The target is a transposase.

Target sequence: MQSETYRGYVLWGHAIREQSEIPERERYSASGTVTRSGKFVEASGILDVVDSESEAEQLGLEWARAWVDNHS

Starting nanobody, numbered sequentially along the chain: QVQLQESGGGLVQAGGSLRLSCAASERHVIYPRMGWYRQAPGKEREFVATILLGGRTSYADSVKGRFTISRDNAKNTVYLQMNSLKPEDTAVYYCAAKGVQGSTTTYYWGQGTQVTVSS

Modelled complex:
């Protein structure tokens, strides 16, 4: 989980490891969350499935940034 | 409702270049993934390139080094710069986008734009 501050909000990027029948391939579901003053504002659903934890977290953060830009 | 509007297709000689554009119309939709697919006559639609909202790209092996995908997030527009074109690149190129509004995820396709590469 990664976070950053942006325009008075806190952006969160989440990676959820997917369960796979092919154990040698790890996949991660990406999602994002926006909070302000410690309170929930908005969350995405699953944005995409990607091959690395850091990529999933980055996608969630970029979703959250776009959300703030669209709603500020 | 989301509309994907493609442009930039046409006829070009082998070795030439084209730049495709695709704009998504809805401002309330966030597009975590945009990309390009192509379909040649008598063949299945195939992946060409994709770009994530954060800029991460992925390419089919057949186009690596020749095609470059990019996006302008302020305009919800994705581009495909196609260099060193070959007759084998002749196809209808489709813009595709994954759109998120609230918790809903939907996939969208453009109408396609013809690219013809003559030898």
């Amino acid at each position: 989980m990664q976070s950053e501050t942006y325009r008075g909000y806190v952006l969160w990027g989440h990676a959820i490891r997917e369960q796979s029948e092919i154990p040698e391939r790890e996949r991660y579901s990406a999602s994002g969350t926006v909070t302000r003053s410690g309170k929930f504002v908005e969350a995405s659903g699953i944005l995409d499935v990607v091959d690395s934890e850091s990529e999933a977290e980055q996608l969630g953060l970029e979703w959250a940034r776009a959300w703030v830009d669209n709603h500020s | 409702q989301v509309q994907l509007q493609e442009s930039g297709g046409g006829l070009v000689q082998a070795g030439g270049s084209l730049r495709l554009s695709c704009a998504a119309s809805e401002r309330h939709v966030i597009y975590p993934r945009m990309g390009w697919y192509r379909q040649a006559p008598g063949k299945e639609r195939e992946f060409v390139a994709t770009i994530l909202l954060g800029g991460r790209t992925s390419y089919a092996d057949s186009v690596k080094g020749r095609f470059t995908i990019s996006r302008d997030n302020a305009k919800n527009t994705v581009y495909l710069q196609m260099n060193s074109l070959k007759p084998e690149d002749t196809a209808v190129y489709y813009c595709a986008a994954k759109g998120v509004q609230g918790s809903t995820t939907t996939y969208y396709w453009g109408q396609g734009t013809q690219v013809t590469v003559s030898s």

Nothing here was measured: every structure and every outcome is a computed prediction.

## Variant 1: R56H and G102D

R56H with G102D was predicted to be favorable for binding. In the binder's CDR2, Arg56 had formed a salt bridge with Glu55 on the target's helix; histidine still lay against that glutamate and hydrogen-bonded to it instead. In CDR3, Asp102 only grazed target Glu42, while neighboring Ser103 gained a hydrogen bond to the backbone of target Ala43. Neither change could be credited alone, and both entered the running best.

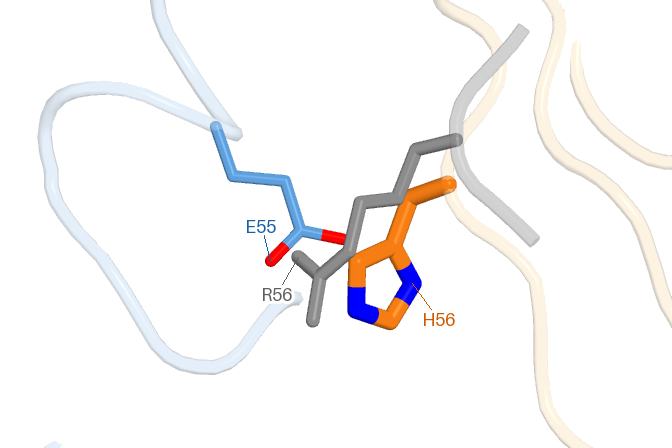
R56H beside target Glu55, with the old side chain in gray, the new one in orange and the target in blue. Each close-up shows one of several predicted models, with close polar atoms joined by dashes; some don't hold up in repeat predictions, and the text doesn't count them.

## Variant 2: S103P

Built from the running best, the S103P variant was predicted to be a far weaker binder and was dropped. It could not be placed reliably on the target. Proline has neither a hydroxyl nor a backbone NH, so it probably cost CDR3 the hydrogen bond to target Ala43, and may also have distorted the loop.

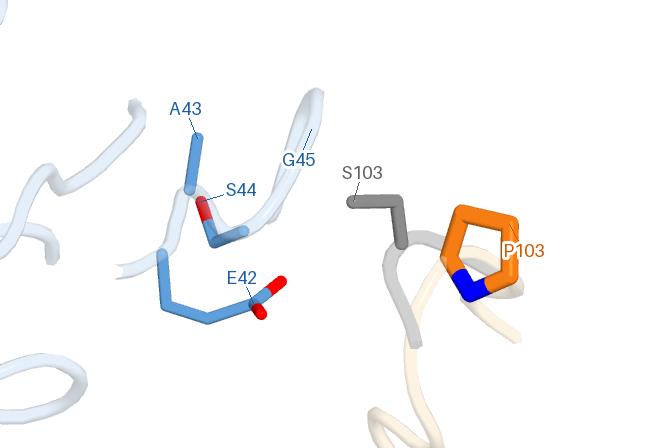
S103P near target Glu42, Ala43, Ser44 and Gly45.

## Variant 3: I30W and L52G

The thing to know about I30W with L52G is that it greatly weakened the predicted interaction. Ile30 in CDR1 had rested against target Trp63, Ala66 and Trp67, and Leu52 in CDR2 against target Leu59. No dependable complex emerged, and neither change was kept. Tryptophan may have crowded one hydrophobic patch while glycine left the other uncovered.

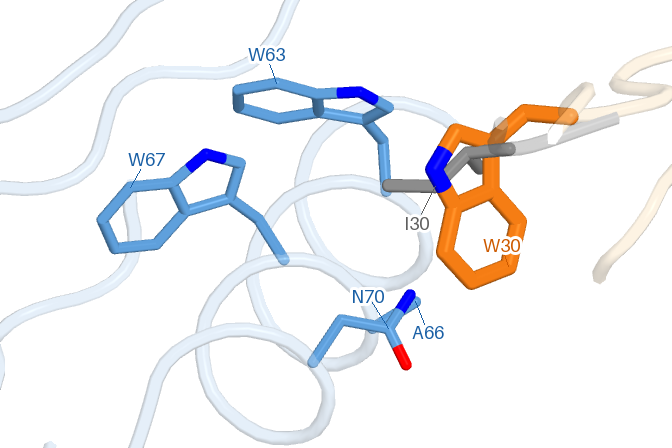
I30W beside target Trp63, Ala66, Trp67 and Asn70.

## Variant 4: R33Y and L53Y

In our computational screen, R33Y with L53Y was predicted to weaken binding sharply, leaving the binder's position uncertain. Arg33 in CDR1 had made a salt bridge with Asp48 on a target strand, which neutral tyrosine cannot reproduce. Leu53 in CDR2 had fitted against target Glu62 and Trp63, where a ring may have been too bulky. Both changes were discarded.

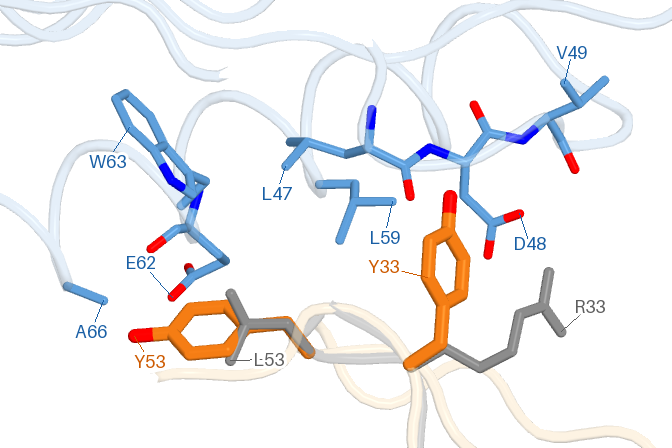
L53Y and R33Y laid onto the earlier design's pose, near target Asp48, Glu62 and Trp63.

## Variant 5: I30L

In silico, the I30L variant's affinity fell far below the running best, and isoleucine stayed. Binder Ile30 had contacted target Trp63, Ala66 and Trp67, whereas leucine gave no trustworthy bound structure. The two side chains are equal in size but branch at different carbons, suggesting that this patch selected for shape as well as hydrophobicity.

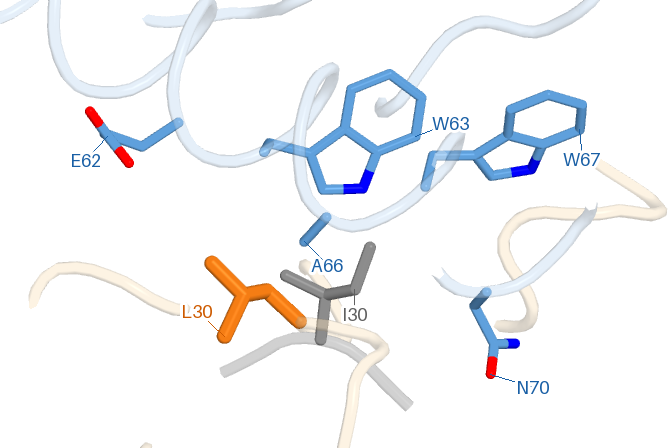
I30L among target Glu62, Trp63, Ala66, Trp67 and Asn70.

## Variant 6: R33H and D102R

For R33H with D102R, the prediction was strongly unfavorable, with no settled binding mode. Arginine at binder position 102 might have complemented nearby target Glu42, but histidine at 33 was probably too short and too weakly charged to maintain the salt bridge with target Asp48. The two effects were not separated, and the pair was set aside.

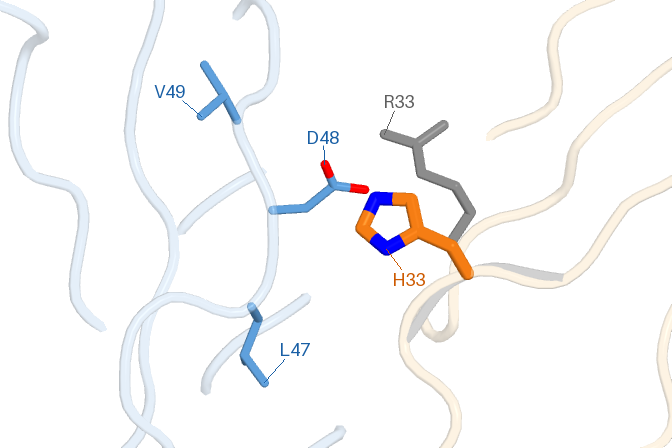
R33H laid onto the earlier design's pose, beside target Leu47, Asp48 and Val49.

## Variant 7: L53F and H56R

The variant carrying L53F and H56R was modelled as a much weaker binder than the running best and was dropped. Binder Leu53 had met target Glu62 and Trp63, and binder His56 had hydrogen-bonded to target Glu55; the new contacts could not be assigned. Since the starting design had accommodated Arg56, the larger, rigid phenylalanine was the likelier cause.

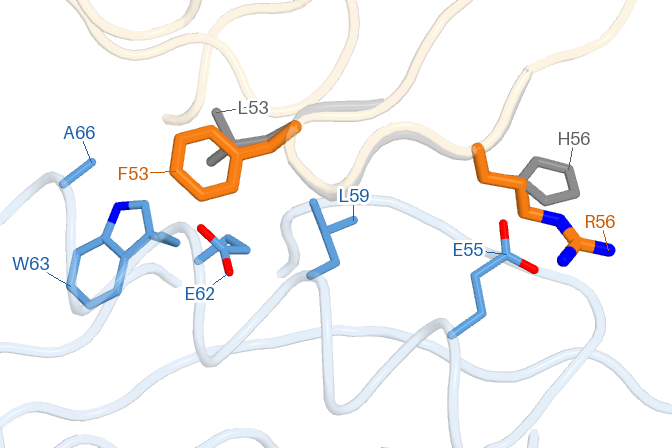
L53F and H56R laid onto the earlier design's pose, near target Glu55, Glu62 and Trp63.

## Variant 8: P32V and H56G

The main point about P32V with H56G is that it strengthened the predicted interaction. Val32 in CDR1 lay against target Leu47, as proline had. Binder Gly56 gave up the hydrogen bond to target Glu55 and only brushed that residue. These contacts did not explain the gain, though either change could have let its loop relax. Both were carried into the new running best.

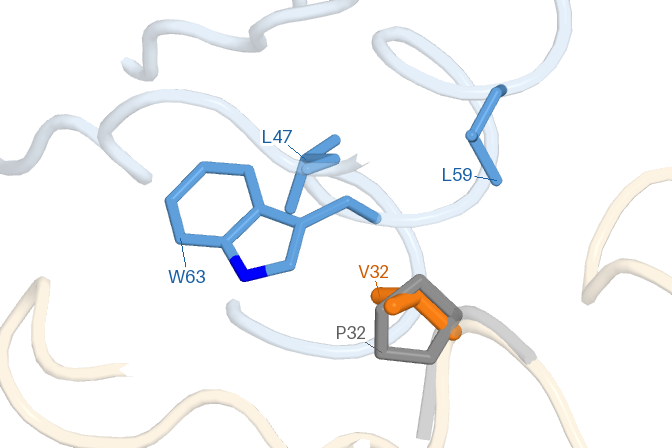
P32V beside target Leu47, Leu59 and Trp63.

## Variant 9: V32K

Our screen predicted that V32K would weaken binding severely, so valine was retained. Binder Val32 had made a nonpolar contact with target Leu47, and the lysine variant found no convincing placement. A long, charged side chain was probably costly to bury there, even with target Asp48 nearby.

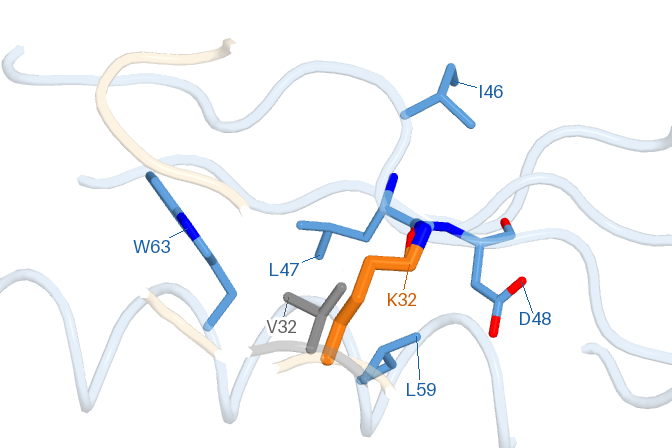
V32K near target Ile46, Leu47, Asp48, Leu59 and Trp63.

## Variant 10: H28Q and V32W

With H28Q and V32W, computed affinity declined steeply relative to the running best, and the bound arrangement became unclear. His28 in CDR1 had only skimmed target Asn70, so the more plausible problem was tryptophan overfilling the space beside target Leu47. Neither change went forward.

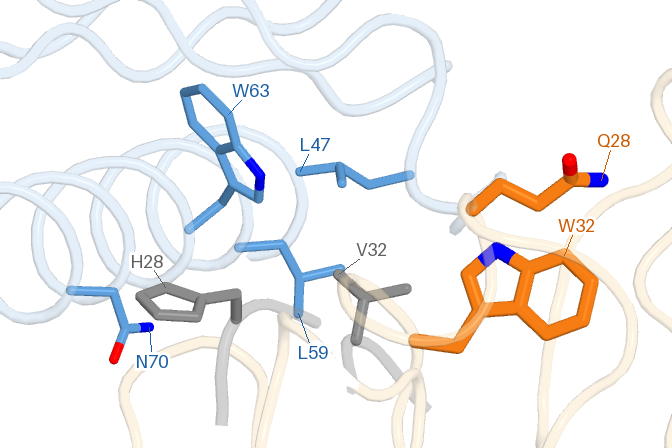
V32W and H28Q with target Leu47, Leu59, Trp63 and Asn70.

## Variant 11: R33L and L53I

R33L with L53I was predicted to be highly unfavorable, yielded no reliable complex and was rejected. Leucine at binder position 33 removed the charge that had paired with target Asp48. Isoleucine at 53 remained hydrophobic, but its branching may have fitted poorly against target Glu62 and Trp63. Either could have caused the loss.

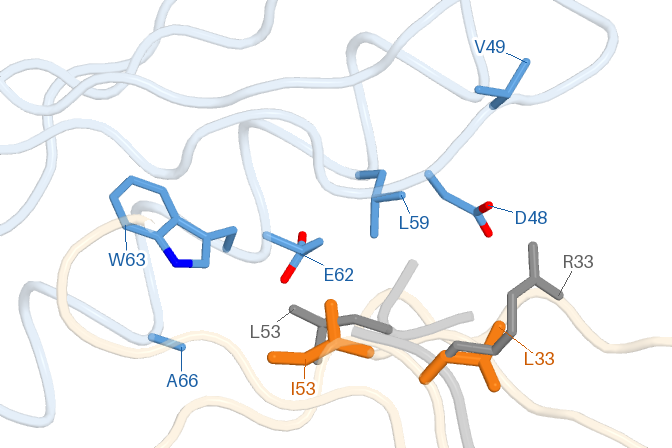
L53I and R33L near target Asp48, Glu62 and Trp63.

## Variant 12: H28S and T105W

Made from the running best, the H28S and T105W variant was predicted to bind far more weakly and was not kept. Binder His28 and Thr105 had made only glancing contact with target Asn70 and Ile46, respectively, yet the variant had no well-defined position. Those contacts did not account for so large a loss, although tryptophan might have crowded CDR3 against the target.

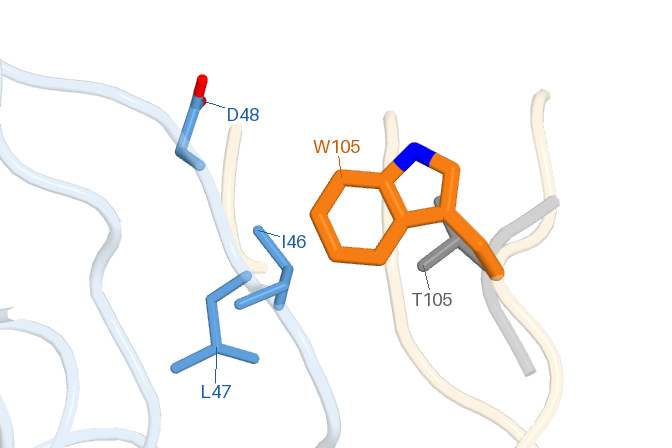
T105W laid onto the earlier design's pose, beside target Ile46, Leu47 and Asp48.

## Variant 13: I30L and G54F

What mattered about I30L with G54F was that it greatly weakened the modelled interaction. Phe54 in CDR2 pressed against target Gln58, Leu59 and Glu62, which glycine had scarcely reached. However, binder Leu30 met target Glu62 and Trp63, giving up Ala66 and Trp67. Binder Arg27 also lost its backbone hydrogen bond to target Asn70, and binder Leu53 lost contact with target Trp63. The added aromatic surface did not rescue I30L, and both changes were dropped.

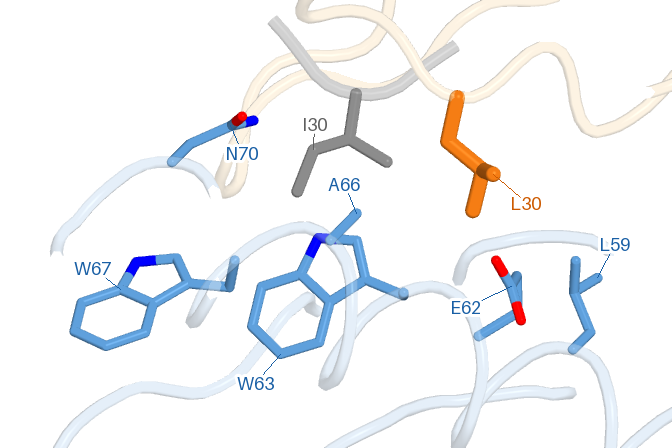
I30L with target Leu59, Glu62, Trp63, Ala66, Trp67 and Asn70.

## Variant 14: I30L and R33H

In the screen, I30L with R33H was predicted to weaken binding drastically, and the running best stood. No credible bound structure remained. Leucine at binder position 30 had already been damaging alone, and histidine at 33 probably sacrificed the salt bridge to target Asp48 as well.

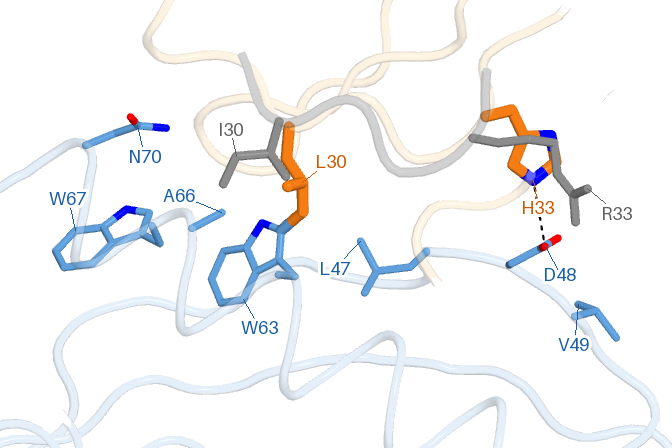
I30L and R33H near target Asp48, Trp63, Ala66 and Trp67.

## Variant 15: I30V and D102H

In silico, affinity with I30V and D102H declined relative to the running best, and neither was retained. Binder Val30 still contacted target Trp63, Ala66 and Trp67, while binder His102 removed a negative charge near target Glu42. Binder His28 and Val100 gained contacts with target His71 and Ser44, respectively, and binder Val29 gained a backbone hydrogen bond to target Asn70, but binder Leu52 lost contact with target Glu55. This mixed picture did not clearly explain the decline. Valine shares isoleucine's branching and may have preserved the fit while filling the patch less fully.

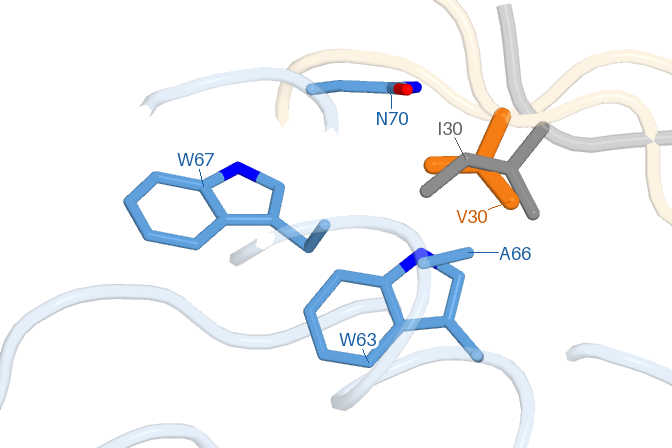
I30V beside target Trp63, Ala66, Trp67 and Asn70.

## Variant 16: D102G

D102G was predicted to be favorable for binding and was kept. Binder Asp102 had sat close to the similarly charged target Glu42, whereas the restored glycine only brushed target Ser44. Relief of that repulsion probably outweighed the loss of hydrogen bonds from binder Arg27 to target Asn70 and from binder Ser103 to target Ala43.

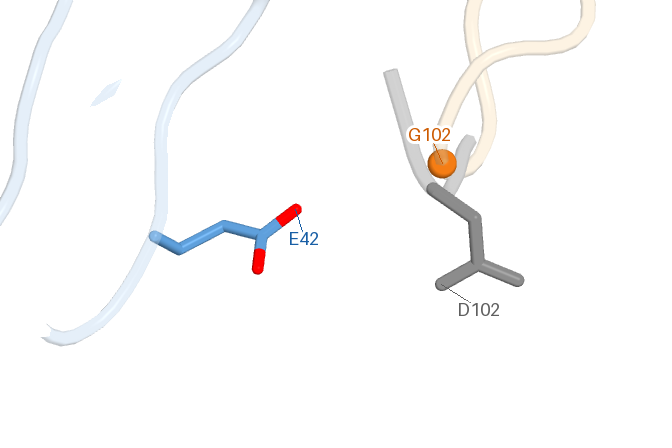
D102G beside target Glu42.

## What the predictions favor

Variant 16 was the best design overall: QVQLQESGGGLVQAGGSLRLSCAASERHVIYVRMGWYRQAPGKEREFVATILLGGGTSYADSVKGRFTISRDNAKNTVYLQMNSLKPEDTAVYYCAAKGVQGSTTTYYWGQGTQVTVSS

It differed from the start only by P32V and R56G and was predicted to bind far better, with moderate confidence in the modelled interface.

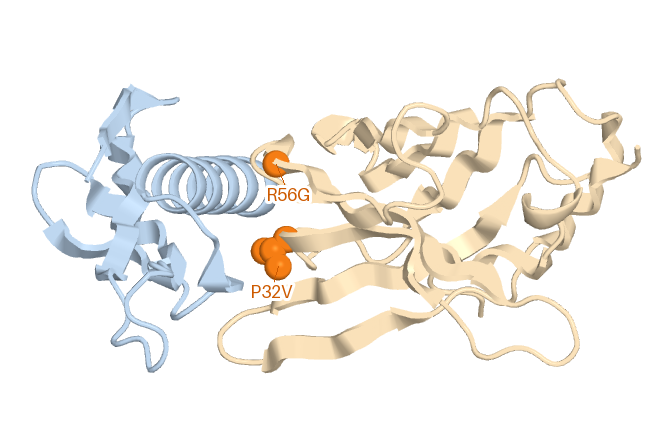
The whole final complex, with the target in pale blue, the binder in pale orange and the changes P32V and R56G marked by orange spheres.

The predictions favored a binder that engaged both the target's helix and its adjacent strand. On the helix, binder Ile30 covered target Trp63, Ala66 and Trp67, while binder Leu52 and Leu53 lay against target Glu55 and Glu62. On the strand, binder Arg33 and Lys98 formed salt bridges with target Asp48, and Lys98, which was never varied, also hydrogen-bonded to the backbone of target Leu47.

The preferred binder therefore had isoleucine at 30, leucines at 52 and 53, long positive side chains at 33 and 98, a small nonpolar residue at 32, and glycines at 56 and 102. The evidence at 33, 52, 53 and 56 came only from paired changes. Single changes argued against leucine at 30, lysine at 32, aspartate at 102 and proline at 103. Every variant that introduced tryptophan, tyrosine or phenylalanine was also predicted to bind far worse, though each carried a second change.